# Designing a minibinder against a cytidyltransferase-like protein

The site posed a problem of mixed chemistry: nonpolar methionine, phenylalanine, leucine and proline side chains lay among asparagines and lysines, so a binder had to cover greasy surface while accommodating polar and charged neighbours. The target was a cytidyltransferase-like domain-containing protein from Candidatus Jorgensenbacteria bacterium. All structures and binding outcomes here were computed, and none came from an assay.

Target sequence: MIIKFSQLPQLRKSLRNKKVVFAGGTFDLFHRGHIESFKNLRRFGDVVVIGVSSDKRVQERKGLNRPILSEKDRLVIVDSIKYVDYALLAPNPAKNKPVPTMRILAILKPDIFITIDKKWVPFRKNVESLNVKLKIIPRGNINSTSRLISKITKRYHK

Starting binder, 63 residues: MDENQRYILMLLIFRKDGSLKASRTVKGLRPSELEEAKREAEEYVRSLGDKDLEYSILIAKSR

Predicted complex (target, then binder):
Amino acid sequence: MIIKFSQLPQLRKSLRNKKVVFAGGTFDLFHRGHIESFKNLRRFGDVVVIGVSSDKRVQERKGLNRPILSEKDRLVIVDSIKYVDYALLAPNPAKNKPVPTMRILAILKPDIFITIDKKWVPFRKNVESLNVKLKIIPRGNINSTSRLISKITKRYHK
Amino acid sequence: MDENQRYILMLLIFRKDGSLKASRTVKGLRPSELEEAKREAEEYVRSLGDKDLEYSILIAKSR
């Protein structure tokens, strides 16, 4: 089910007796590795909530050539995966505001936040102060978006 | 406005390269204490005397 960031307080209320798992990501060119990651999230709770990075956030981190798919398309694709209960577009980044994922965590307060991104290591105590468990897992090597782009470019460029 | 609601205030301080330099967390804040806590956090950042620091303040409900 697609929800708006503004609906997170209402979602939190409806989930008050559930074990909630949160993960975030870009989910640009979707691949099998994304599906297996979402399947694995089911092991950690009753409800899986996925945050999809905005176009502005992706461009800020990866440059103007990314994302390939719009935030609307990426959100719809993520929501269609059977292991995902709720999907939302993360808020746009803003000066002097916490990074978008921290803003989600502060309201949703999932039981566990799962990420492949080691940039979260310095934030462990900040995440835990929200009563959220941080779990950092290894990045899989299956069919990353960058590898797909490179393969397409090499095969079709003359 | 729930007077029994408690909040946490989290100050996150970043270096110019975007890395986390420091953080401070204040727990158990009443709604009436939030503005003073924000002011104190901002004054703390100013006291560091480094204009290249960026910061953000997160306010979250406790429980």

The starting binder faced the target with three strands. Met10, Leu12 and Phe14 on the first, with Leu20 in the following loop, lay against the target's helical residues Met102, Pro122, Phe123, Asn126 and Leu130. Ser23 on the second hydrogen-bonded to target Asn126. On the third, Ser56, Leu58, Ala60 and Lys61 ran from target Lys97 and Pro98 past Ala106 to Lys109.

Each design was made from the current lead, the best so far, and compared with it. Edits always refer to binder residues.

## 1. Met10→Gly, Tyr55→Trp, Ser56→Thr

Met10→Gly, Tyr55→Trp and Ser56→Thr made predicted binding much worse, and the binder could not be placed reliably. Met10 had covered target Met102, Asn126 and Leu130, while Ser56 had rested on Lys97 and Pro98 and Tyr55 had only grazed Asn96. Glycine removes the nonpolar side chain and tends to destabilize strands, making it a plausible but unproven cause.

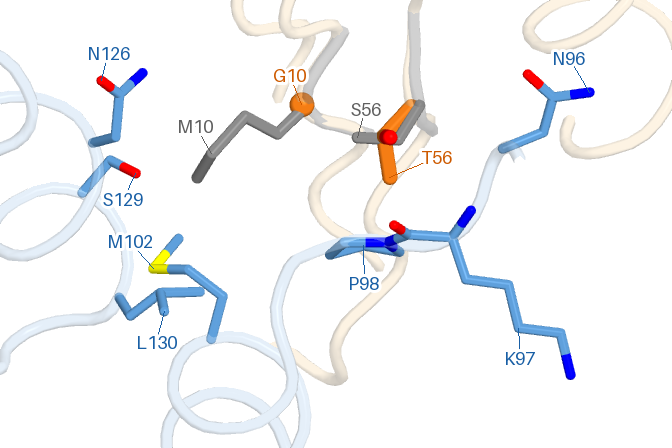
Ser56→Thr and Met10→Gly overlaid on the earlier pose near target Lys97, Pro98, Met102 and Leu130, with old side chains gray, new ones orange and target residues blue. Only one of the repeated predictions is pictured each time, with dashes for its possible hydrogen bonds; the text follows the consensus of the predictions, so the two can differ.

## 2. Leu20→Ile, Lys27→Val, Tyr55→Trp

With Leu20→Ile, Lys27→Val and Tyr55→Trp, the modelled binder held the target far more loosely and had no dependable pose. Leu20 had lain against target Pro122 and Phe123, whereas Lys27 and Tyr55 had merely brushed Ser129 and Asn96. Isoleucine branches nearer the backbone and may have fitted that patch poorly. Trp55, shared with design 1, was also a suspect.

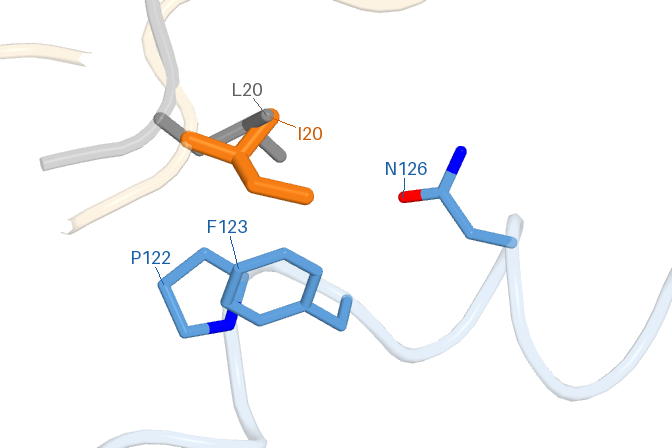
Leu20→Ile overlaid on the earlier pose beside target Pro122, Phe123 and Asn126.

## 3. Leu12→Phe, Phe14→Leu, Ser62→Ala

Leu12→Phe, Phe14→Leu and Ser62→Ala were expected to improve binding. Leu12 had reached only target Asn126, but Phe12 also met Pro98, Met102 and Phe123, nonpolar partners well suited to an aromatic ring. Leu14 gave up the contact Phe14 had made with Phe123, Ala62 remained marginal at Lys109, and binder Ser56 gained target Asn96.

The wider reach of Phe12 was the likeliest explanation, although it was not tested alone. All three edits were carried forward.

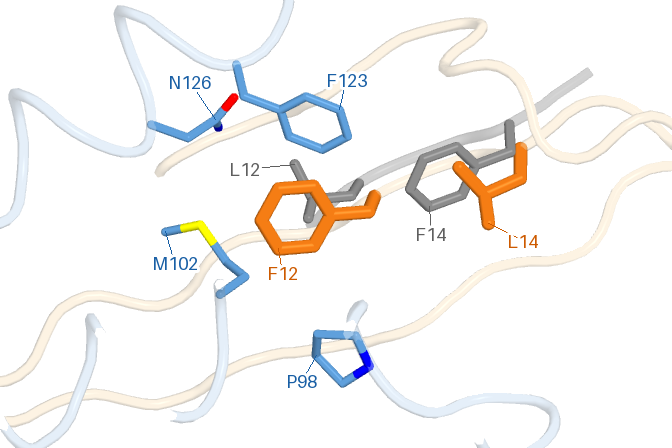
Leu12→Phe and Phe14→Leu with target Pro98, Met102, Phe123 and Asn126.

## 4. Lys27→Ser, Ala60→Glu, Lys61→Glu

Lys27→Ser, Ala60→Glu and Lys61→Glu likely gave a far poorer binder than the current lead, with no trustworthy placement. In the lead, Lys27 had rested on target Ser129, Ala60 had skimmed Ala106 and Leu130, and Lys61 had made a backbone hydrogen bond to Lys109. Glutamate at 60 would put bulk and charge beside nonpolar residues, which may have outweighed any attraction to the target's lysine.

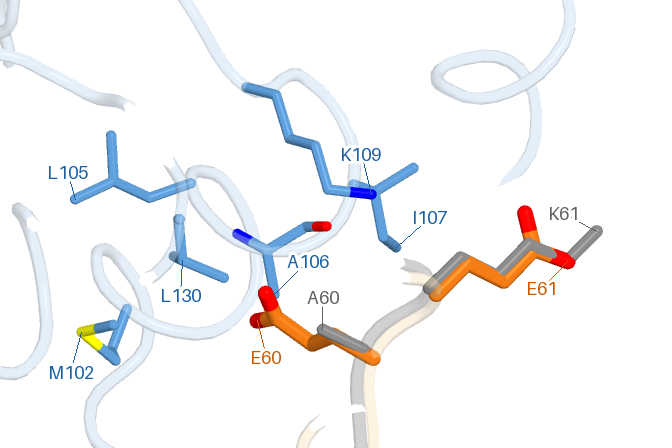
Ala60→Glu and Lys61→Glu overlaid on the earlier pose near target Ala106, Lys109 and Leu130.

## 5. Phe12→Met, Ser23→Phe, Arg63→Ser

The predicted effect of Phe12→Met, Ser23→Phe and Arg63→Ser was a large reduction in binding, and the pose became uncertain. The edits removed the ring lying among target Pro98, Met102 and Phe123, the hydroxyl at the hydrogen bond to Asn126, and a long side chain resting on Lys109. Any of these losses could have mattered, as could crowding by Phe23.

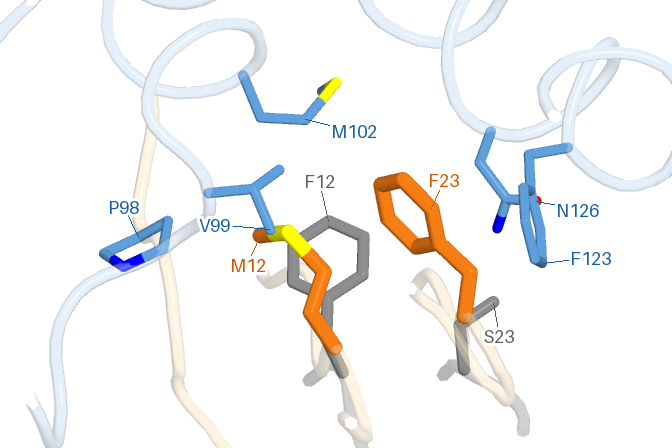
Phe12→Met and Ser23→Phe with target Pro98, Met102, Phe123 and Asn126.

## 6. Thr25→Ile

Thr25→Ile made the binder bind better in the prediction. On the second strand, Thr25 had made only glancing contact with target Asn126 and Ser129, while Ile25 settled against both and reached Lys125. Isoleucine keeps threonine's strand-friendly branching and adds nonpolar surface, which probably let it lie along the carbon portions of these polar residues. This design became the current lead.

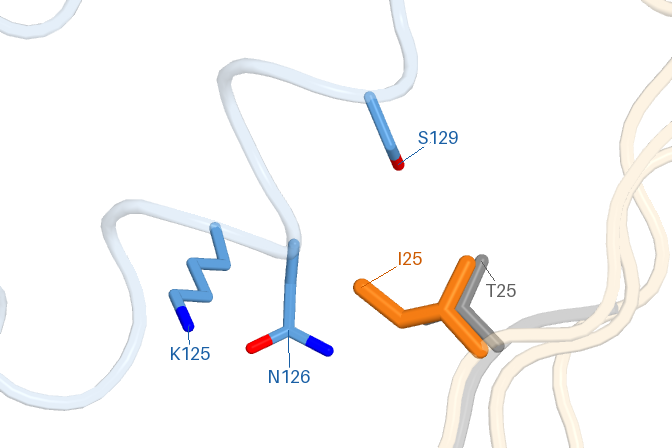
Thr25→Ile beside target Lys125, Asn126 and Ser129.

## 7. Phe12→Leu, Leu58→Met, Ala60→Gly

After Phe12→Leu, Leu58→Met and Ala60→Gly, computed binding was much looser and no convincing complex emerged. Phe12 and Leu58 had both touched target Pro98 and Met102, from the first and third strands, with Leu58 and, faintly, Ala60 reaching Ala106. Leucine at 12 had been workable in the starting binder, so the damage may have come from the third-strand edits or from loosening the shared patch on both sides.

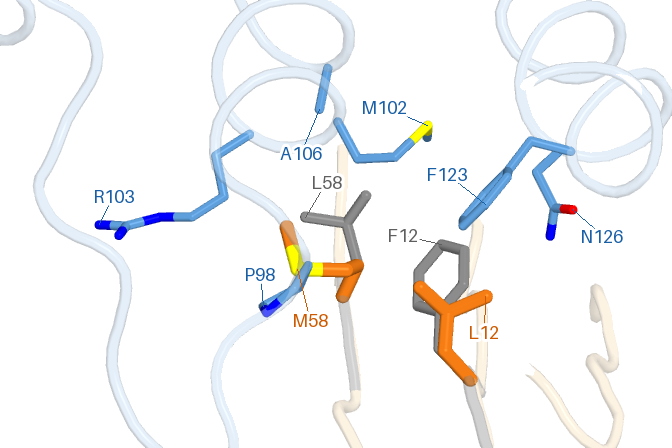
Leu58→Met and Phe12→Leu overlaid on the earlier pose near target Pro98, Met102, Ala106 and Phe123.

## 8. Ile25→Phe

Ile25→Phe was expected to weaken binding sharply. The ring kept contact with target Lys125 and Ser129 but lost Asn126. Since isoleucine had outperformed both threonine and phenylalanine, this position seemed to reward a compact nonpolar shape more than sheer size. The lost contact alone hardly explained so large a drop.

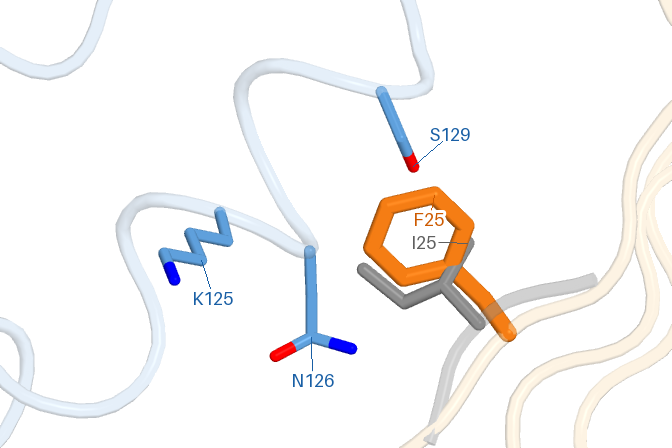
Ile25→Phe beside target Lys125, Asn126 and Ser129.

## 9. Ile8→Met, Leu20→Pro, Ile25→Leu

Ile8→Met, Leu20→Pro and Ile25→Leu likely left the binder well below the current lead, its position on the target unresolved. Ile8 had been peripheral, just reaching target Ser129 and Leu130. Proline could have bent the loop that held Leu20 against Pro122 and Phe123, and leucine at 25 lacked the branching of the isoleucine that had fitted against Lys125, Asn126 and Ser129. Their contributions could not be separated.

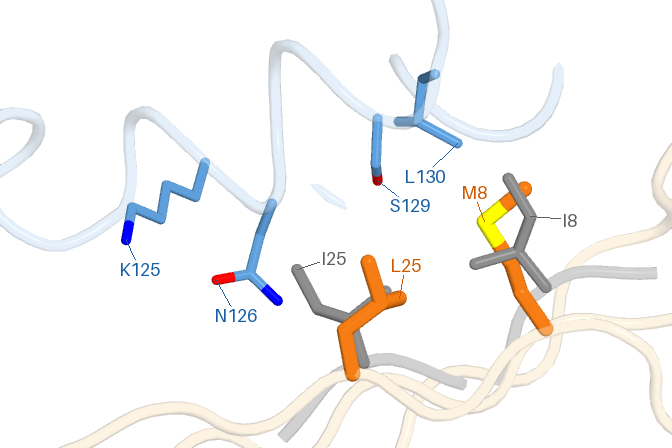
Ile25→Leu and Ile8→Met with target Lys125, Asn126, Ser129 and Leu130.

## 10. Lys16→Pro, Ser56→Asp, Arg63→Asn

The computed effect of Lys16→Pro, Ser56→Asp and Arg63→Asn was a reduction in binding. Position 16 made no lasting contact in either form. Asp56 formed a salt bridge with target Arg103 and kept Lys97 and Pro98, but lost Asn96. Arg63 had lain along target Lys109 and hydrogen-bonded to its backbone, despite a like charge nearby at target Arg12. Asn63 removed that charge and made a backbone hydrogen bond to Lys109, but no longer lay against it.

Binder Phe12 also slipped off target Pro98. The more favorable charges apparently did not repay the lost packing.

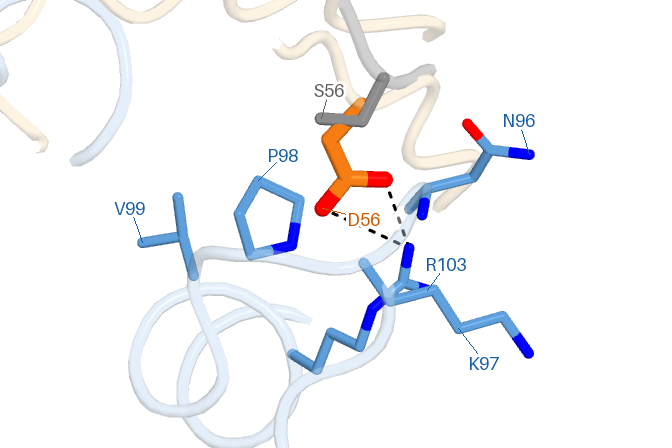
Ser56→Asp with target Asn96, Lys97, Pro98 and Arg103.

## 11. Ser23→Thr, Gly28→Asn, Leu53→Ile

Ser23→Thr, Gly28→Asn and Leu53→Ile improved predicted binding. Thr23 preserved the hydrogen bond to target Asn126 and now also pressed against that residue, as its extra methyl group would allow. Positions 28 and 53 had no persistent target contact before or after, and binder Lys27 moved off target Ser129.

Thr23 offered the most direct explanation, though the other edits might have helped through the fold. All three were carried forward.

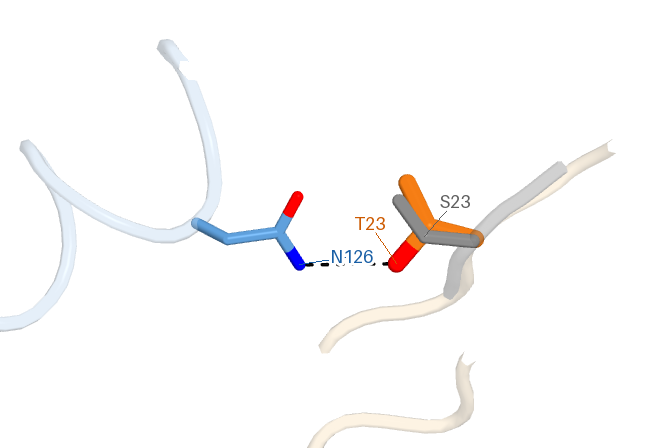
Ser23→Thr beside target Asn126.

## 12. Asp2→Asn, Ser56→Asp, Leu58→Arg

With Asp2→Asn, Ser56→Asp and Leu58→Arg, the binder was predicted to bind far more loosely and lacked a credible pose. Asp2 had been outside the interface, and Ser56 had lain along target Asn96, Lys97 and Pro98. Asp56 had been compatible with a pose in design 10, so suspicion fell on Arg58, which put a charge where leucine had covered the nonpolar Pro98, Met102 and Ala106.

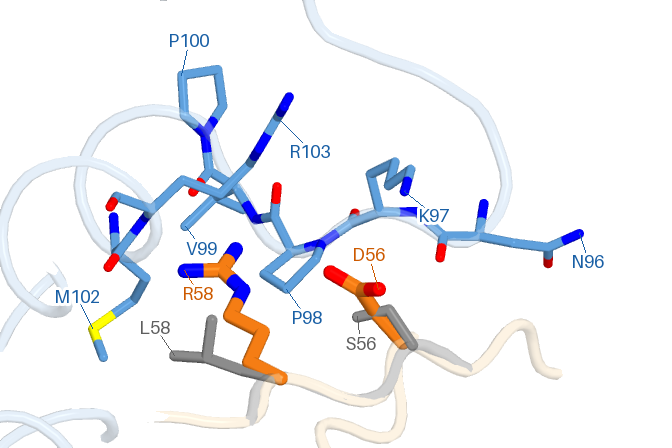
Leu58→Arg and Ser56→Asp overlaid on the earlier pose near target Lys97, Pro98, Met102 and Arg103.

## 13. Phe12→Glu

Phe12→Glu was expected to weaken binding greatly. Glu12 hydrogen-bonded to target Asn126 but gave up all the ring's packing against Pro98, Met102, Phe123 and Asn126. Binder Ala60 also lost target Ala106. As a lone edit, this gave the clearest evidence that position 12 needed nonpolar bulk, for which a hydrogen bond from a charged group seemed a poor exchange.

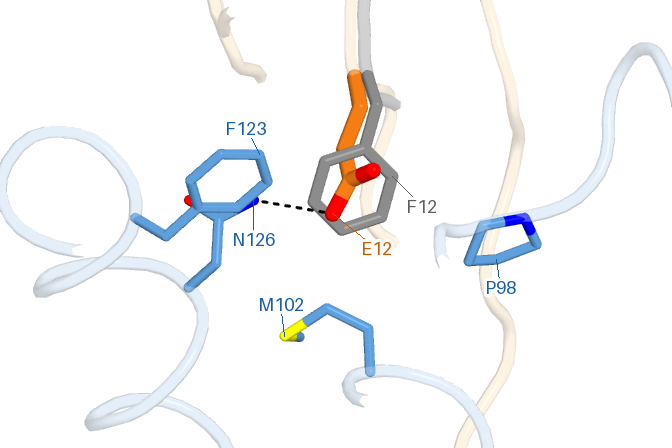
Phe12→Glu with target Pro98, Met102, Phe123 and Asn126.

## 14. Met10→His, Leu20→Asn, Tyr55→Phe

Met10→His, Leu20→Asn and Tyr55→Phe likely produced a much poorer binder, whose docking remained in doubt. Met10 had faced target Met102 and Leu130, and Leu20 had faced Pro122 and Phe123. Polar replacements would shed water on binding with few hydrogen-bond partners to compensate, a plausible cost at both places. Tyr55 had scarcely reached target Asn96.

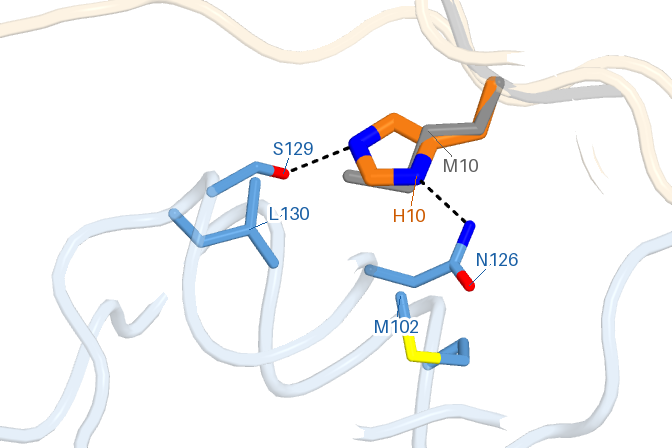
Met10→His with target Met102, Asn126, Ser129 and Leu130.

## 15. Phe12→Tyr, Leu20→His, Ala62→Lys

The modelled effect of Phe12→Tyr, Leu20→His and Ala62→Lys was a steep fall in binding, with no settled pose. Tyrosine added a hydroxyl to the ring beside target Pro98, Met102 and Phe123, and histidine brought polarity to Pro122 and Phe123. Lys62 introduced a positive charge where alanine had grazed target Lys109. Each was a possible liability, and none was isolated.

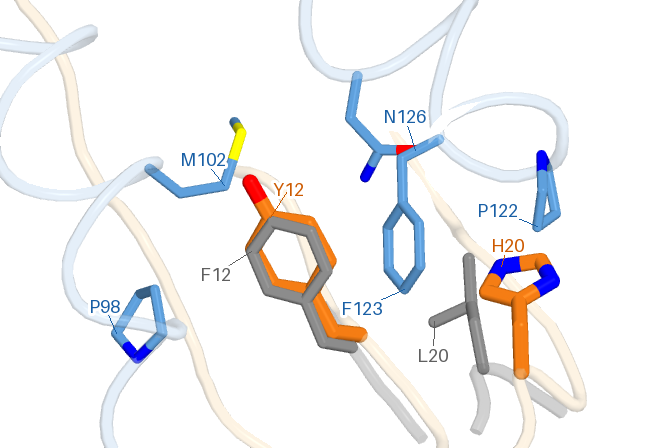
Phe12→Tyr and Leu20→His with target Pro98, Met102, Pro122 and Phe123.

## 16. Ile57→Glu, Leu58→Phe, Lys61→Leu

Ile57→Glu, Leu58→Phe and Lys61→Leu made predicted binding far worse and left the arrangement of the complex unclear. Phenylalanine may have been too bulky for the space leucine had filled against target Pro98, Met102 and Ala106. Ile57 had touched Pro98 only lightly, but glutamate could have unsettled the third strand. Lys61 had bonded to target Lys109 through backbone, which leucine could in principle preserve.

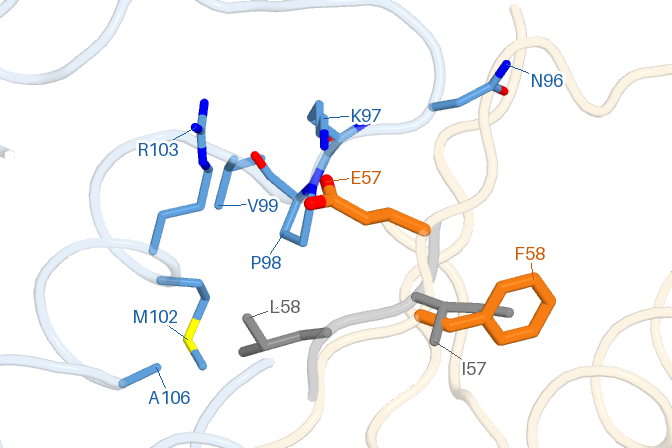
Leu58→Phe and Ile57→Glu overlaid on the earlier pose near target Pro98, Met102 and Ala106.

## The final binder and what the target wanted

Design 11 was the best overall, with far better predicted binding than the start and a confidently modelled interface. It carried Leu12→Phe, Phe14→Leu, Ser23→Thr, Thr25→Ile, Gly28→Asn, Leu53→Ile and Ser62→Ala.

Final sequence: MDENQRYILMLFILRKDGSLKATRIVKNLRPSELEEAKREAEEYVRSLGDKDIEYSILIAKAR

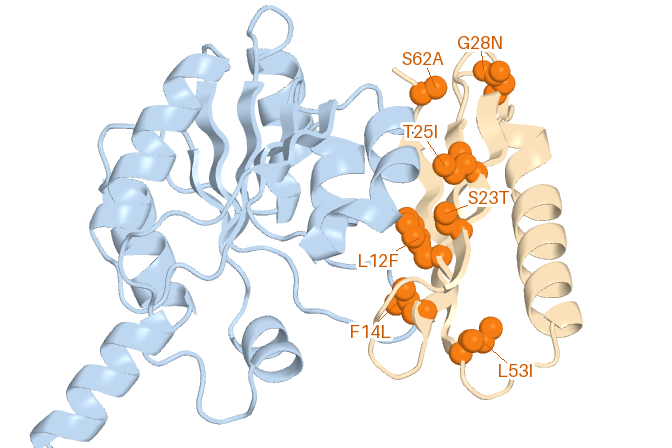
The final complex, with the target pale blue, the binder pale orange and side chains that differ from the start as orange spheres.

The predictions favored a nonpolar centre on the binder: Phe12 against target Pro98, Met102 and Phe123, flanked by Met10 on Met102 and Leu130, Leu58 on Pro98 and Ala106, and Leu20 on Pro122 and Phe123. Along the polar face around target Asn126, they favored compact branched side chains, with a hydrogen-bonding threonine at 23 and isoleucine at 25. Small residues at 56 and 60 lay against the target's Asn96 to Pro98 loop and Ala106, while Lys61 and Arg63 held Lys109.

The clearest things to avoid, each tested alone, were glutamate at 12 and phenylalanine at 25. Changes at 10, 20, 58 and 60 always accompanied large predicted losses, though only in combination with other edits. Overall, the predictions favored close, well-shaped packing and disfavored trading it for a new hydrogen bond or salt bridge.